Nanobody variants against a BON domain-containing protein

The target is a BON domain-containing protein from Betaproteobacteria.

Target sequence: MKKTSLILLCSVFLFTACSTTPGQEAKAPSDPKLTGVALAAAVKGSLDNDLALQKFNLKVKAKDADVTIEGAVDEGEQIALAGMIAEKVKGVRYVDNKIDAKN

Starting nanobody, numbered sequentially like the target: QVQLVESGGGLVQAGGSLRLSCAASGFTVEEVNMYWYRQAPGKEREWVAAIFRGSSKTEYADSVKGRFTISRDNAKNTVYLQMNSLKPEDTAVYYCYVGVGGDYWGQGTQVTVSA

Predicted complex (target, then binder):
Amino acid sequence: MKKTSLILLCSVFLFTACSTTPGQEAKAPSDPKLTGVALAAAVKGSLDNDLALQKFNLKVKAKDADVTIEGAVDEGEQIALAGMIAEKVKGVRYVDNKIDAKN
Amino acid sequence: QVQLVESGGGLVQAGGSLRLSCAASGFTVEEVNMYWYRQAPGKEREWVAAIFRGSSKTEYADSVKGRFTISRDNAKNTVYLQMNSLKPEDTAVYYCYVGVGGDYWGQGTQVTVSA
């Protein structure tokens, strides 16, 4: 029974389909380089998906790759969290964090 | 190439003070948001302090507010964490972090606070 090569036949096509280089997945160019309004929407979505931040309905503006976050939160930790979330969105260069904490 | 190098950690008695430094290269510290985190043994890394780009504000975790101060020396391209009134629960590895252009962490500096 010399069918081991035929088992590899299926895995060869699966390997080419599944062999995404690990170095390409982290910053894959397949994701669009968002700017302006589209980037602001992506950042807004990330902020609204956060359980700690969603209730604050933070506002996001973008000019090219630079993002501004505005609004009010309860604590300084939430300001820092919002900045870090925005900074991790693909396409963001600088984040102006203009969120205020309530007294 | 972004590089962050922490220093200034050590062993100190409770009630003491330490100043941590984060020397940065490959970017200008004034132009980005900079953060201090810490990780105690067996715990997840937690946020400690932030200083925001420009001449901007600072923010602190409740557990350190009033005891720790983050500051920036733009001429030295360095961020500091002044830690006063240290407690044993402040024992951790302290990391500086910047998120612009990726996730960049320093190697960390150990702070140990003995009772």
């Amino acid at each position: 029974m010399k069918k081991t090569s035929l088992i590899l036949l299926c895995s060869v096509f699966l390997f080419t389909a599944c062999s995404t280089t690990p170095g390409q997945e982290a910053k894959a160019p397949s994701d669009p380089k968002l700017t302006g309004v589209a980037l602001a929407a992506a950042v807004k979505g990330s902020l609204d998906n956060d359980l700690a931040l969603q209730k604050f309905n933070l506002k996001v503006k973008a000019k090219d790759a630079d993002v501004t976050i505005e609004g009010a939160v309860d604590e300084g930790e939430q300001i820092a969290l919002a900045g870090m979330i925005a900074e991790k969105v693909k396409g963001v260069r600088y984040v102006d964090n203009k969120i205020d904490a309530k007294n | 190439q972004v590089q962050l190098v922490e220093s200034g950690g050590g062993l100190v008695q409770a009630g003491g003070s330490l100043r941590l430094s984060c020397a940065a290269s490959g970017f200008t510290v004034e132009e980005v948001n900079m953060y201090w985190y810490r990780q105690a043994p067996g715990k997840e890394r937690e946020w400690v302090a932030a200083i925001f780009r420009g001449s901007s504000k600072t923010e602190y975790a409740d557990s350190v507010k009033g005891r720790f101060t983050i500051s920036r020396d733009n001429a030295k391209n360095t961020v500091y964490l002044q830690m006063n009134s240290l407690k044993p629960e402040d024992t951790a590895v302290y990391y500086c972090y910047v998120g612009v252009g990726g996730d960049y962490w320093g190697q960390g500096t150990q702070v140990t606070v003995s009772a």

Every structure and binding outcome here comes from computation, and none has been measured.

The first mutant, V100A/D103R, is predicted to bind about as tightly as its parent, the starting design. Both positions lie in CDR3. Ala100, like the valine before it, only grazes the target near Arg93. Asp103 hardly reaches the target's Lys88, whereas Arg103 rests against it and hydrogen bonds to its backbone. Elsewhere the binder's Tyr35 and Trp47 lose contact with the target's Ala80 and Gly76, respectively, so gains and losses may cancel. The parent stays.

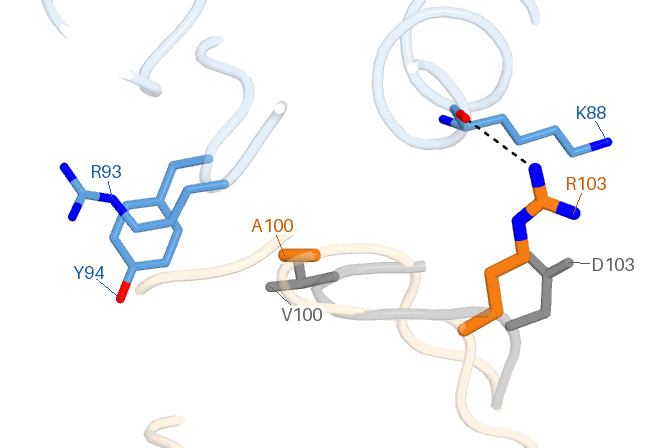
V100A/D103R beside the target's Lys88, Arg93 and Tyr94, with old side chains in gray, new ones in orange and target residues in blue. Here and below, any dashes link polar atoms that lie close in one sampled model; the text counts only contacts that most of the models share.

The prediction for N33G/E59D is a large loss, with no reliable pose for the complex. In the parent, CDR1's Asn33 hydrogen bonds to the target's Glu87 and the backbone of Val95, while CDR2's Glu59 lies against the target's Gly76 and Ile79. Glycine has no side chain to offer such bonds, and aspartate has less reach than glutamate. Either replacement could be responsible, and neither is kept.

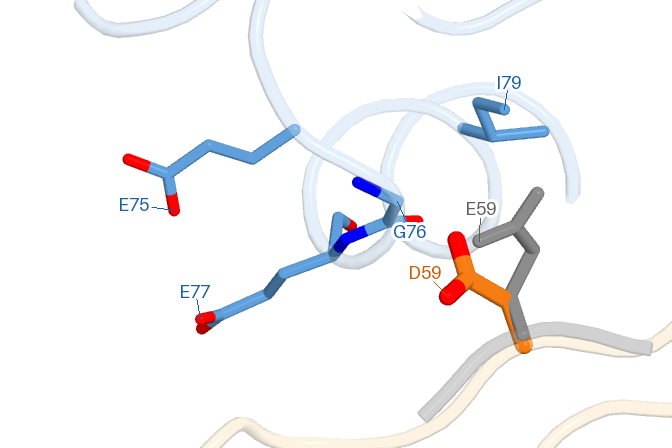
E59D with the target's Glu75, Gly76, Glu77 and Ile79.

Modelled binding after R53H/E59Q is weaker, and again the pose is uncertain. The parent's Arg53, in CDR2, lies along the target's Tyr94 and forms a salt bridge with Asp96. Histidine is shorter and mostly neutral, so it probably cannot maintain that pairing. Gln59 keeps the size of glutamate without its charge, and its share of the loss is unknown. The parent stays.

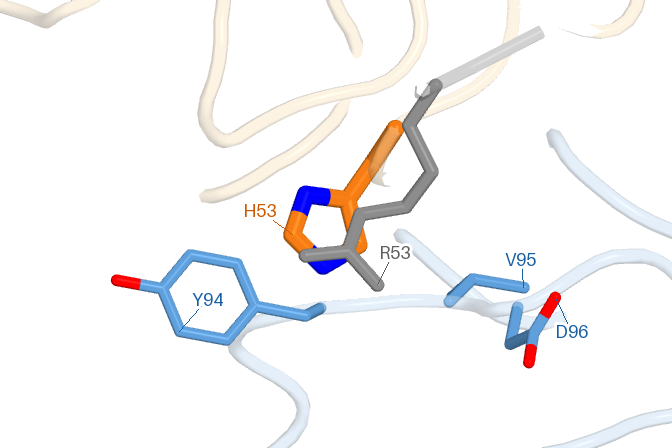
R53H with the target's Tyr94, Val95 and Asp96.

With E31R, the predicted association seems to hold. This CDR1 position goes from brushing the target's Tyr94 to packing against it and making a hydrogen bond. The added contact brings no clear benefit, perhaps because fixing a flexible arginine in place costs about as much as it returns. Glu31 is retained.

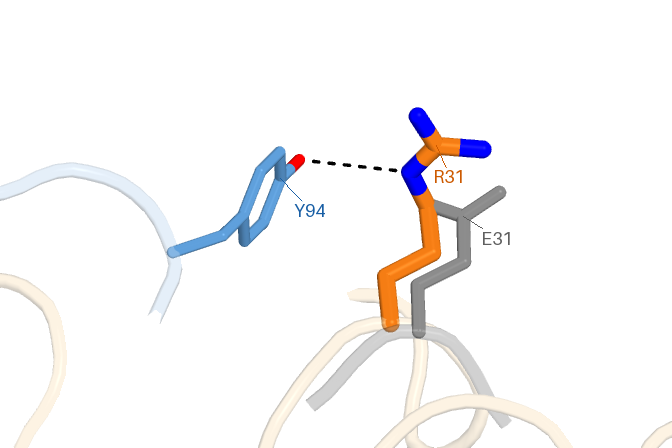
E31R next to the target's Tyr94.

The Y35F/G99H mutant is expected to bind far less tightly than the parent, and it finds no dependable pose. The binder's Tyr35, in CDR1, lies across Ala80, Met84 and Glu87 on a target helix and hydrogen bonds to Glu87. Phenylalanine keeps the ring but lacks the hydroxyl for that bond. Histidine meanwhile adds bulk in CDR3 where Gly99 only skims Glu87. This pair cannot separate the two effects, and it is dropped.

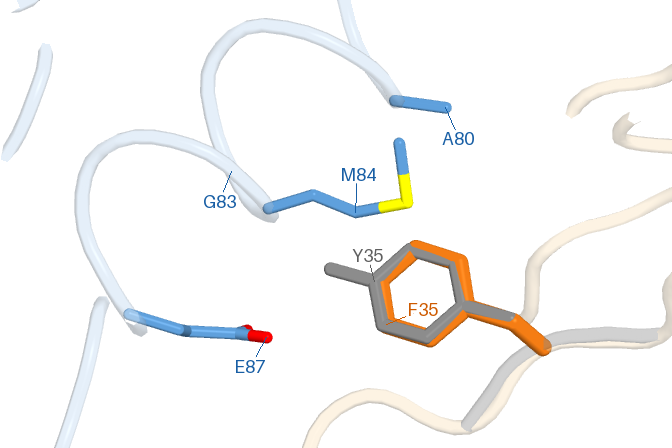
Y35F laid onto the parent's pose, with the target's Ala80, Gly83, Met84 and Glu87.

For Y35S/F52L, the computed result is a large loss, also without a trustworthy pose. Serine has a hydroxyl, but it is probably too short to reach the target's Glu87 or cover Ala80 and Met84 as Tyr35 does. In CDR2, leucine replaces the Phe52 ring that rests on the target's Ile79 and Asn97. Two contacting side chains shrink together, so the loss cannot be assigned from this mutant alone. The parent stays.

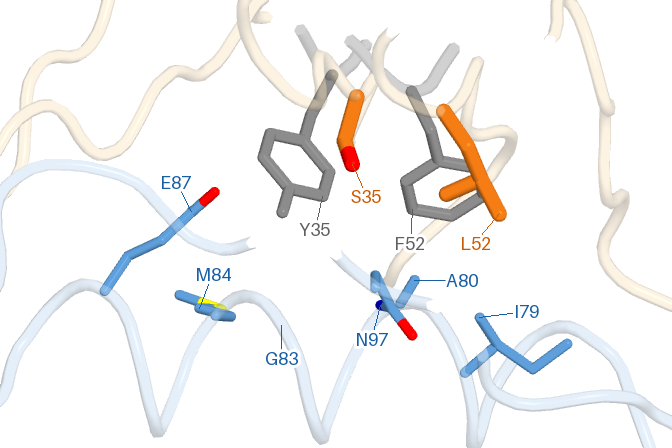
Y35S/F52L with the target's Ile79, Ala80, Met84, Glu87 and Asn97.

Predicted binding after G99I is much stronger. Where glycine scarcely meets the target's Glu87, the binder's Ile99 packs against Met84, Glu87 and Lys88, and the binder's Asn33 also settles against Glu87. The likely explanation is that isoleucine fills an empty space over the helix, covering the methionine and the nonpolar stems of the two charged residues. Its branched shape may also steady CDR3. This mutant becomes the parent.

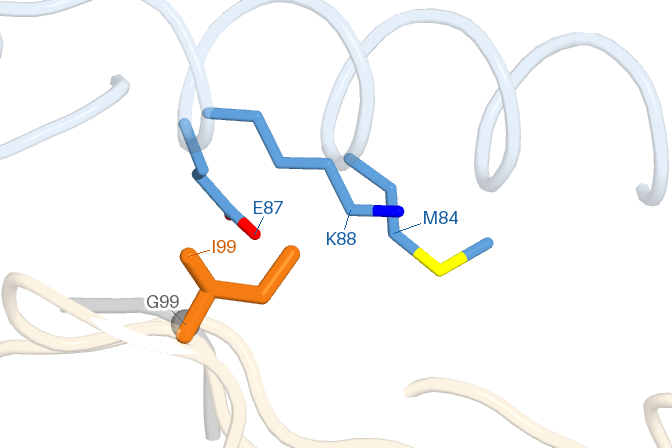
G99I against the target's Met84, Glu87 and Lys88.

With F52L/D103E, the modelled association improves. Leu52 keeps the contact with the target's Asn97 but gives up Ile79. Asp103 forms a salt bridge with the target's Lys88 in this parent, and the longer Glu103 preserves it while also packing against the lysine. The binder's Lys57 trades a hydrogen bond to the backbone of the target's Asn97 for a salt bridge with the target's Asp100. Neither replacement can take sole credit, though leucine's acceptance here points toward Y35S as the earlier problem. Both are carried forward.

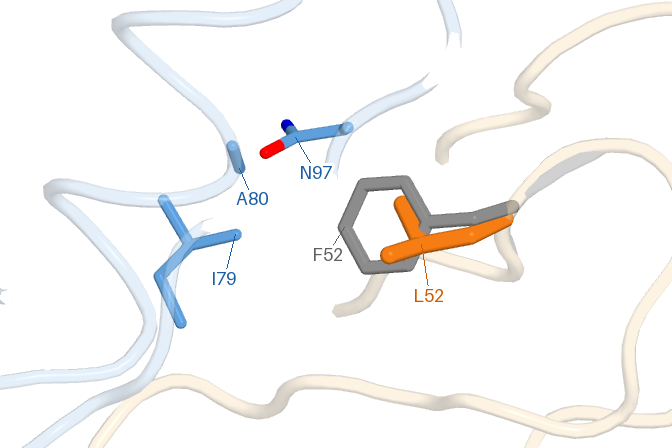
F52L with the target's Ile79, Ala80 and Asn97.

The L52F/I99L mutant is predicted to bind much less tightly than the parent, and its placement on the target is uncertain. It restores phenylalanine beside the target's Asn97 and moves the branch point of the side chain that covers Met84, Glu87 and Lys88. Since Phe52 works alongside the binder's Ile99 in the previous parent, suspicion falls mainly on Leu99, whose shape may fit the helix poorly. That remains an inference, and the parent stays.

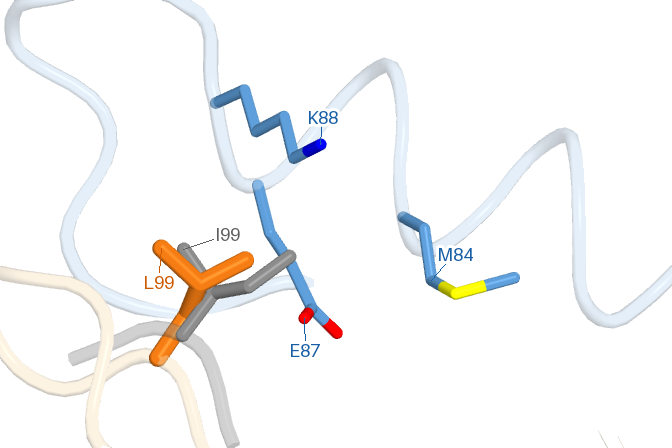
I99L with the target's Met84, Glu87 and Lys88.

The prediction for V32R/S56G is a gain. In CDR1, Arg32 keeps valine's packing on the target's Tyr94 and adds a hydrogen bond to the backbone of Arg93, a plausible use of its long stem and polar tip. Position 56, in CDR2, has no lasting target contact as either serine or glycine, although glycine could help by changing the loop's shape. The binder's Tyr35 stops packing on Glu87 but keeps its hydrogen bond. The pair enters the parent together.

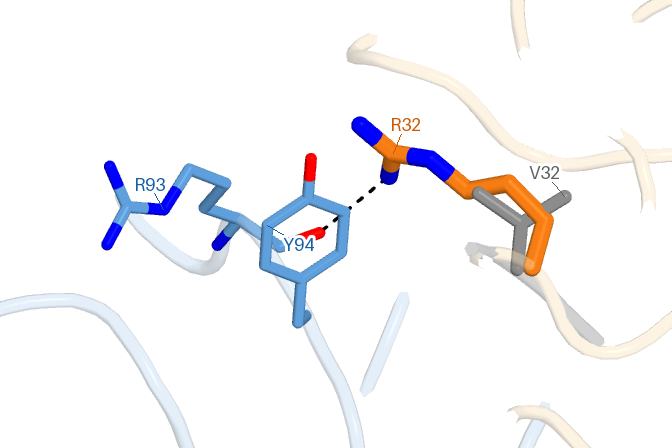
V32R beside the target's Arg93 and Tyr94.

Computed binding after Y35F is far weaker, and no convincing pose emerges. The only difference is the hydroxyl, which in the parent accounts for the hydrogen bond to the target's Glu87 while the ring covers Ala80 and Met84. This suggests that the bond is central to the interface, and that its removal could by itself explain the Y35F/G99H result. Tyr35 is retained.

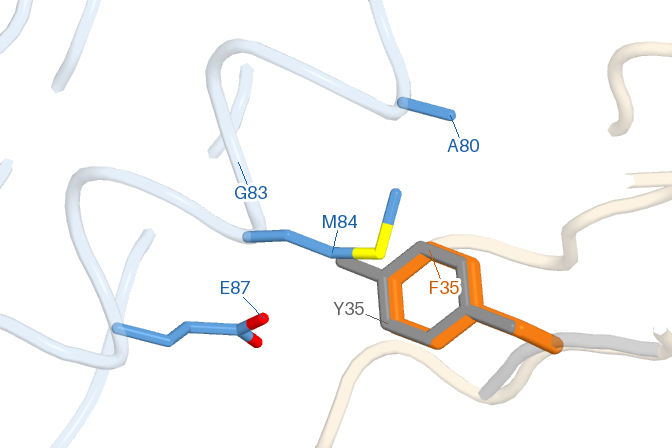
Y35F laid onto the parent's pose, near the target's Ala80, Gly83, Met84 and Glu87.

With N33Y/E59L, the predicted association deteriorates sharply. Tyr33 spreads over the target's Gly83, Glu87, Val95 and Asn97 and hydrogen bonds to the backbones of Val95 and Asn97, but it loses asparagine's bond to Glu87. Leu59 adds the target's Ala80 to the Gly76 and Ile79 contacts. Meanwhile the binder's Tyr35 loses Ala80, and the framework residues Tyr37 and Trp47 lose Met84 and Gly76, respectively. The new contacts seem to come at the expense of the binder's seating on the helix, and the mutant is dropped.

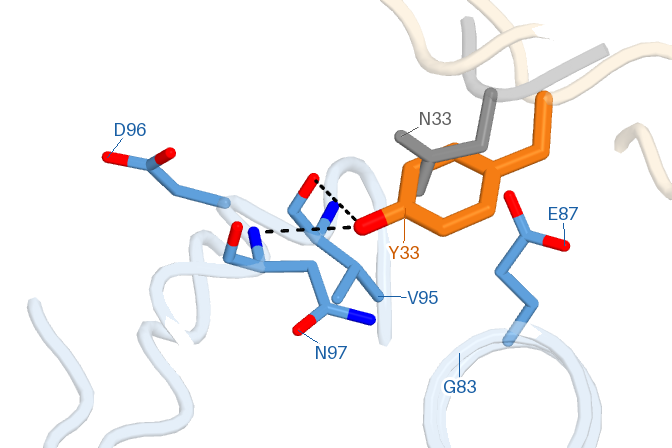
N33Y among the target's Gly83, Glu87, Val95, Asp96 and Asn97.

The R32Q/E103P mutant is expected to bind far more weakly than the parent, with no settled pose. Glutamine is shorter than Arg32 and may not reach the backbone of the target's Arg93. Proline cannot reproduce Glu103's salt bridge with the target's Lys88, and it may also distort CDR3. Either could account for the result, and the parent stays.

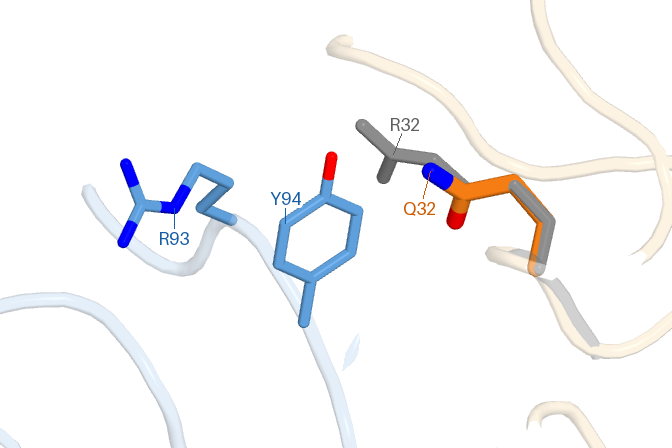
R32Q laid onto the parent's pose, beside the target's Arg93 and Tyr94.

For Y97W, the modelled result is a large loss. The binder's Tyr97, in CDR3, rests on the target's Met84. Tryptophan keeps that contact and extends to Lys88, but the binder's Ile99 loses its own contact with Met84. The larger ring probably crowds its neighbor out of a favorable position, so Tyr97 is retained.

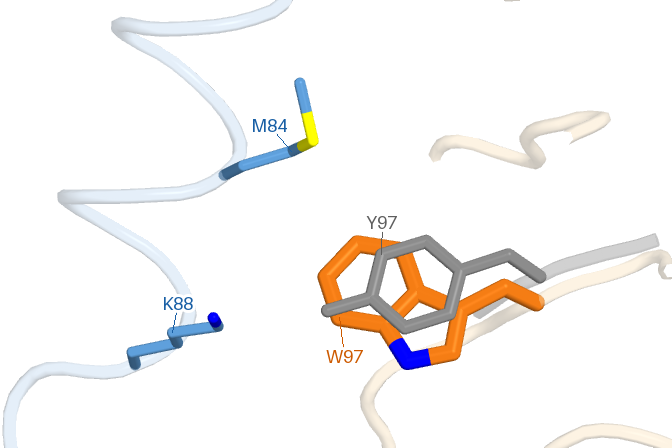
Y97W with the target's Met84 and Lys88.

Predicted binding after E103Y is much weaker, and the complex has no reliable pose. Tyrosine removes the charge that pairs Glu103 with the target's Lys88 and puts a rigid ring in its place. Charge may not be the whole explanation, since arginine is tolerated here in V100A/D103R, before the parent has this salt bridge. The ring may also fit badly beside the lysine. Glu103 stays.

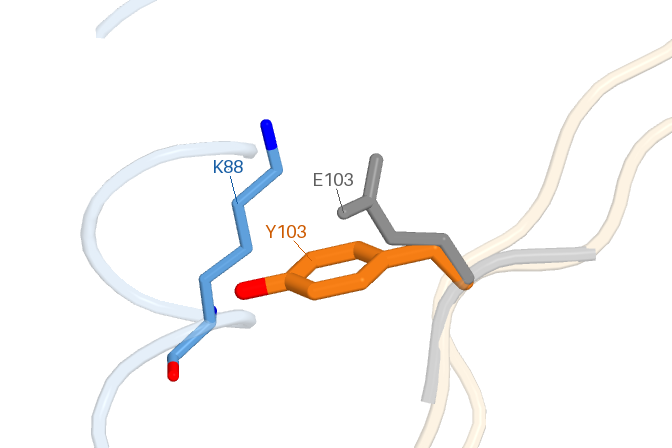
E103Y laid onto the parent's pose, next to the target's Lys88.

With R32E/A50T, the computed association falls off steeply. Glu32 loses arginine's contacts with the target's Arg93 and Tyr94 and brings a negative charge close to Glu87. At position 50 in CDR2, threonine only grazes the target's Ala80, as alanine does. The lost contacts and charge repulsion are the more evident explanation, though threonine's effect is not tested separately. Neither replacement is kept.

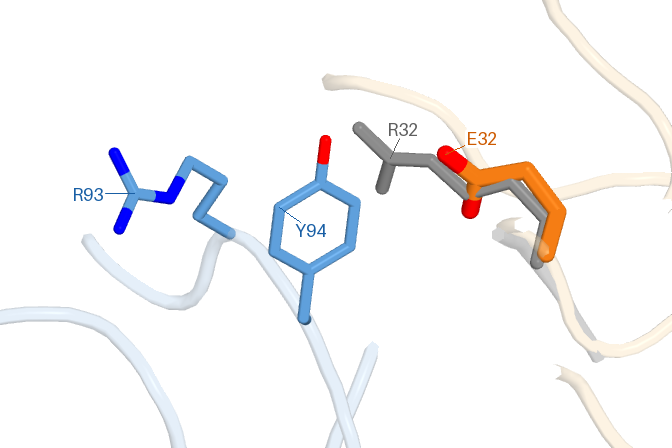
R32E with the target's Arg93 and Tyr94.

The R32H/L52W mutant is predicted to bind much less tightly than the parent. His32 still lies on the target's Tyr94 but lacks the bond to the Arg93 backbone, while Trp52 touches Ile79 as well as Asn97. The binder's Glu31 loses a hydrogen bond to Tyr94, its Lys57 loses one to the backbone of the target's Ile99, and its Glu59 leaves Gly76. These scattered losses suggest that the binder shifts, perhaps to accommodate tryptophan. The parent stays.

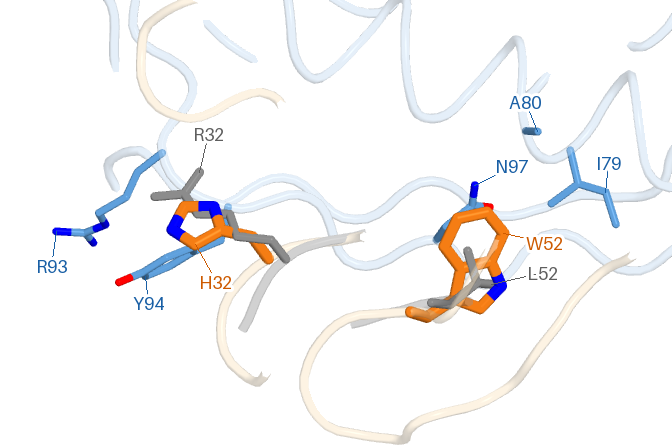
R32H/L52W with the target's Ile79, Ala80, Arg93, Tyr94 and Asn97.

The prediction for A50R is a large loss, with no credible pose. The binder's Ala50 makes only a glancing contact with the target's Ala80, but that need not mean there is room to grow. Arginine probably forces a long, charged side chain into a tight and largely nonpolar space near Ile79 and Ala80. Ala50 is retained.

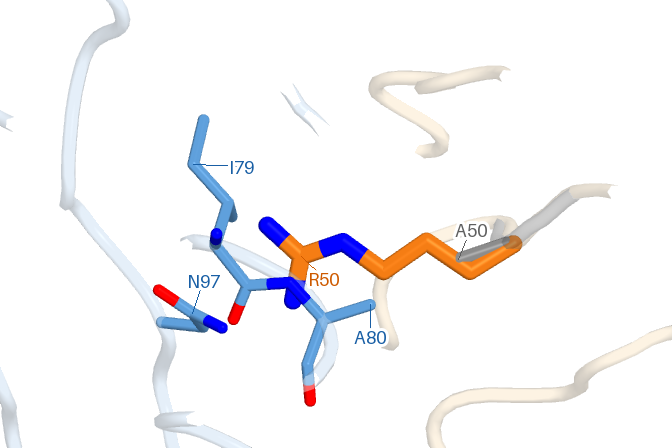
A50R laid onto the parent's pose, near the target's Ile79, Ala80 and Asn97.

Modelled binding after N33W/I99L is far weaker, and the pose is again unresolved. Tryptophan is unlikely to reproduce the compact Asn33's hydrogen bonds to the target's Glu87 and Val95 backbone. Leucine once more reshapes the side chain covering Met84, Glu87 and Lys88. Both replacements border Glu87 and either could disturb the fit there, so the parent stays.

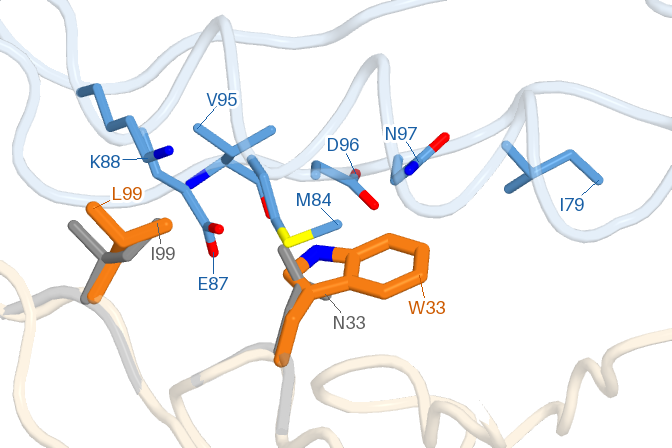
N33W/I99L laid onto the parent's pose, with the target's Met84, Glu87, Lys88, Val95 and Asn97.

The best design overall carries V32R/F52L/S56G/G99I/D103E. It is predicted to bind far better than the starting nanobody, and its modelled interface is a confident one.

Final sequence: QVQLVESGGGLVQAGGSLRLSCAASGFTVEERNMYWYRQAPGKEREWVAAILRGSGKTEYADSVKGRFTISRDNAKNTVYLQMNSLKPEDTAVYYCYVIVGGEYWGQGTQVTVSA

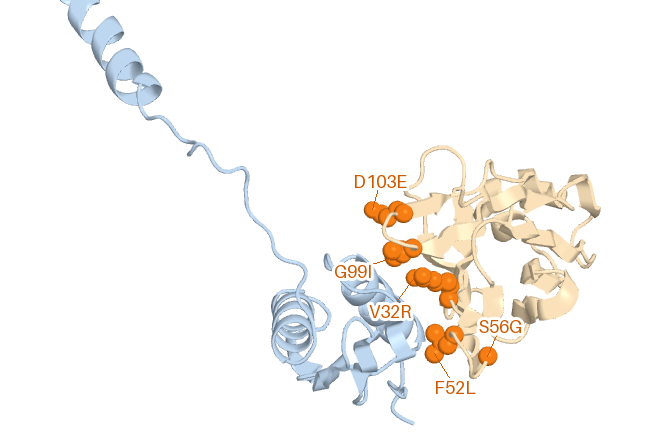
The final complex, with the target in pale blue, the binder in pale orange and the side chains that differ from the start as orange spheres.

The predictions favor a binder that covers the target's helix from Gly76 to Lys88 and hydrogen bonds to the neighboring stretch from Arg93 to Ile99. The target's Glu87 appears to be the polar anchor, served by the binder's Tyr35 hydroxyl and a compact Asn33 that also bonds to the Val95 backbone. The target's Met84 favors close nonpolar packing from the binder's Tyr35, Tyr37, Tyr97 and Ile99, and that isoleucine is the only replacement shown to bring a predicted gain on its own. The binder's Trp47 and Glu59 cover the start of the helix.

Around this core, the predictions favor glutamate at binder position 103 for the target's Lys88, arginine at 32 for Tyr94 and the Arg93 backbone, and leucine at 52 for Asn97, with the binder's Lys57 pairing with the target's Asp100. Those three replacements each arrive with a partner, so their individual value is less certain. The clearest things to avoid are removing the binder's Tyr35 hydroxyl and introducing Arg50, Trp97 or Tyr103. Paired mutants also argue against large rings at binder position 33, tryptophan at 52, leucine at 99 and a negative charge at 32. Added bulk is favored where it fills a gap and leaves the neighboring contacts in place.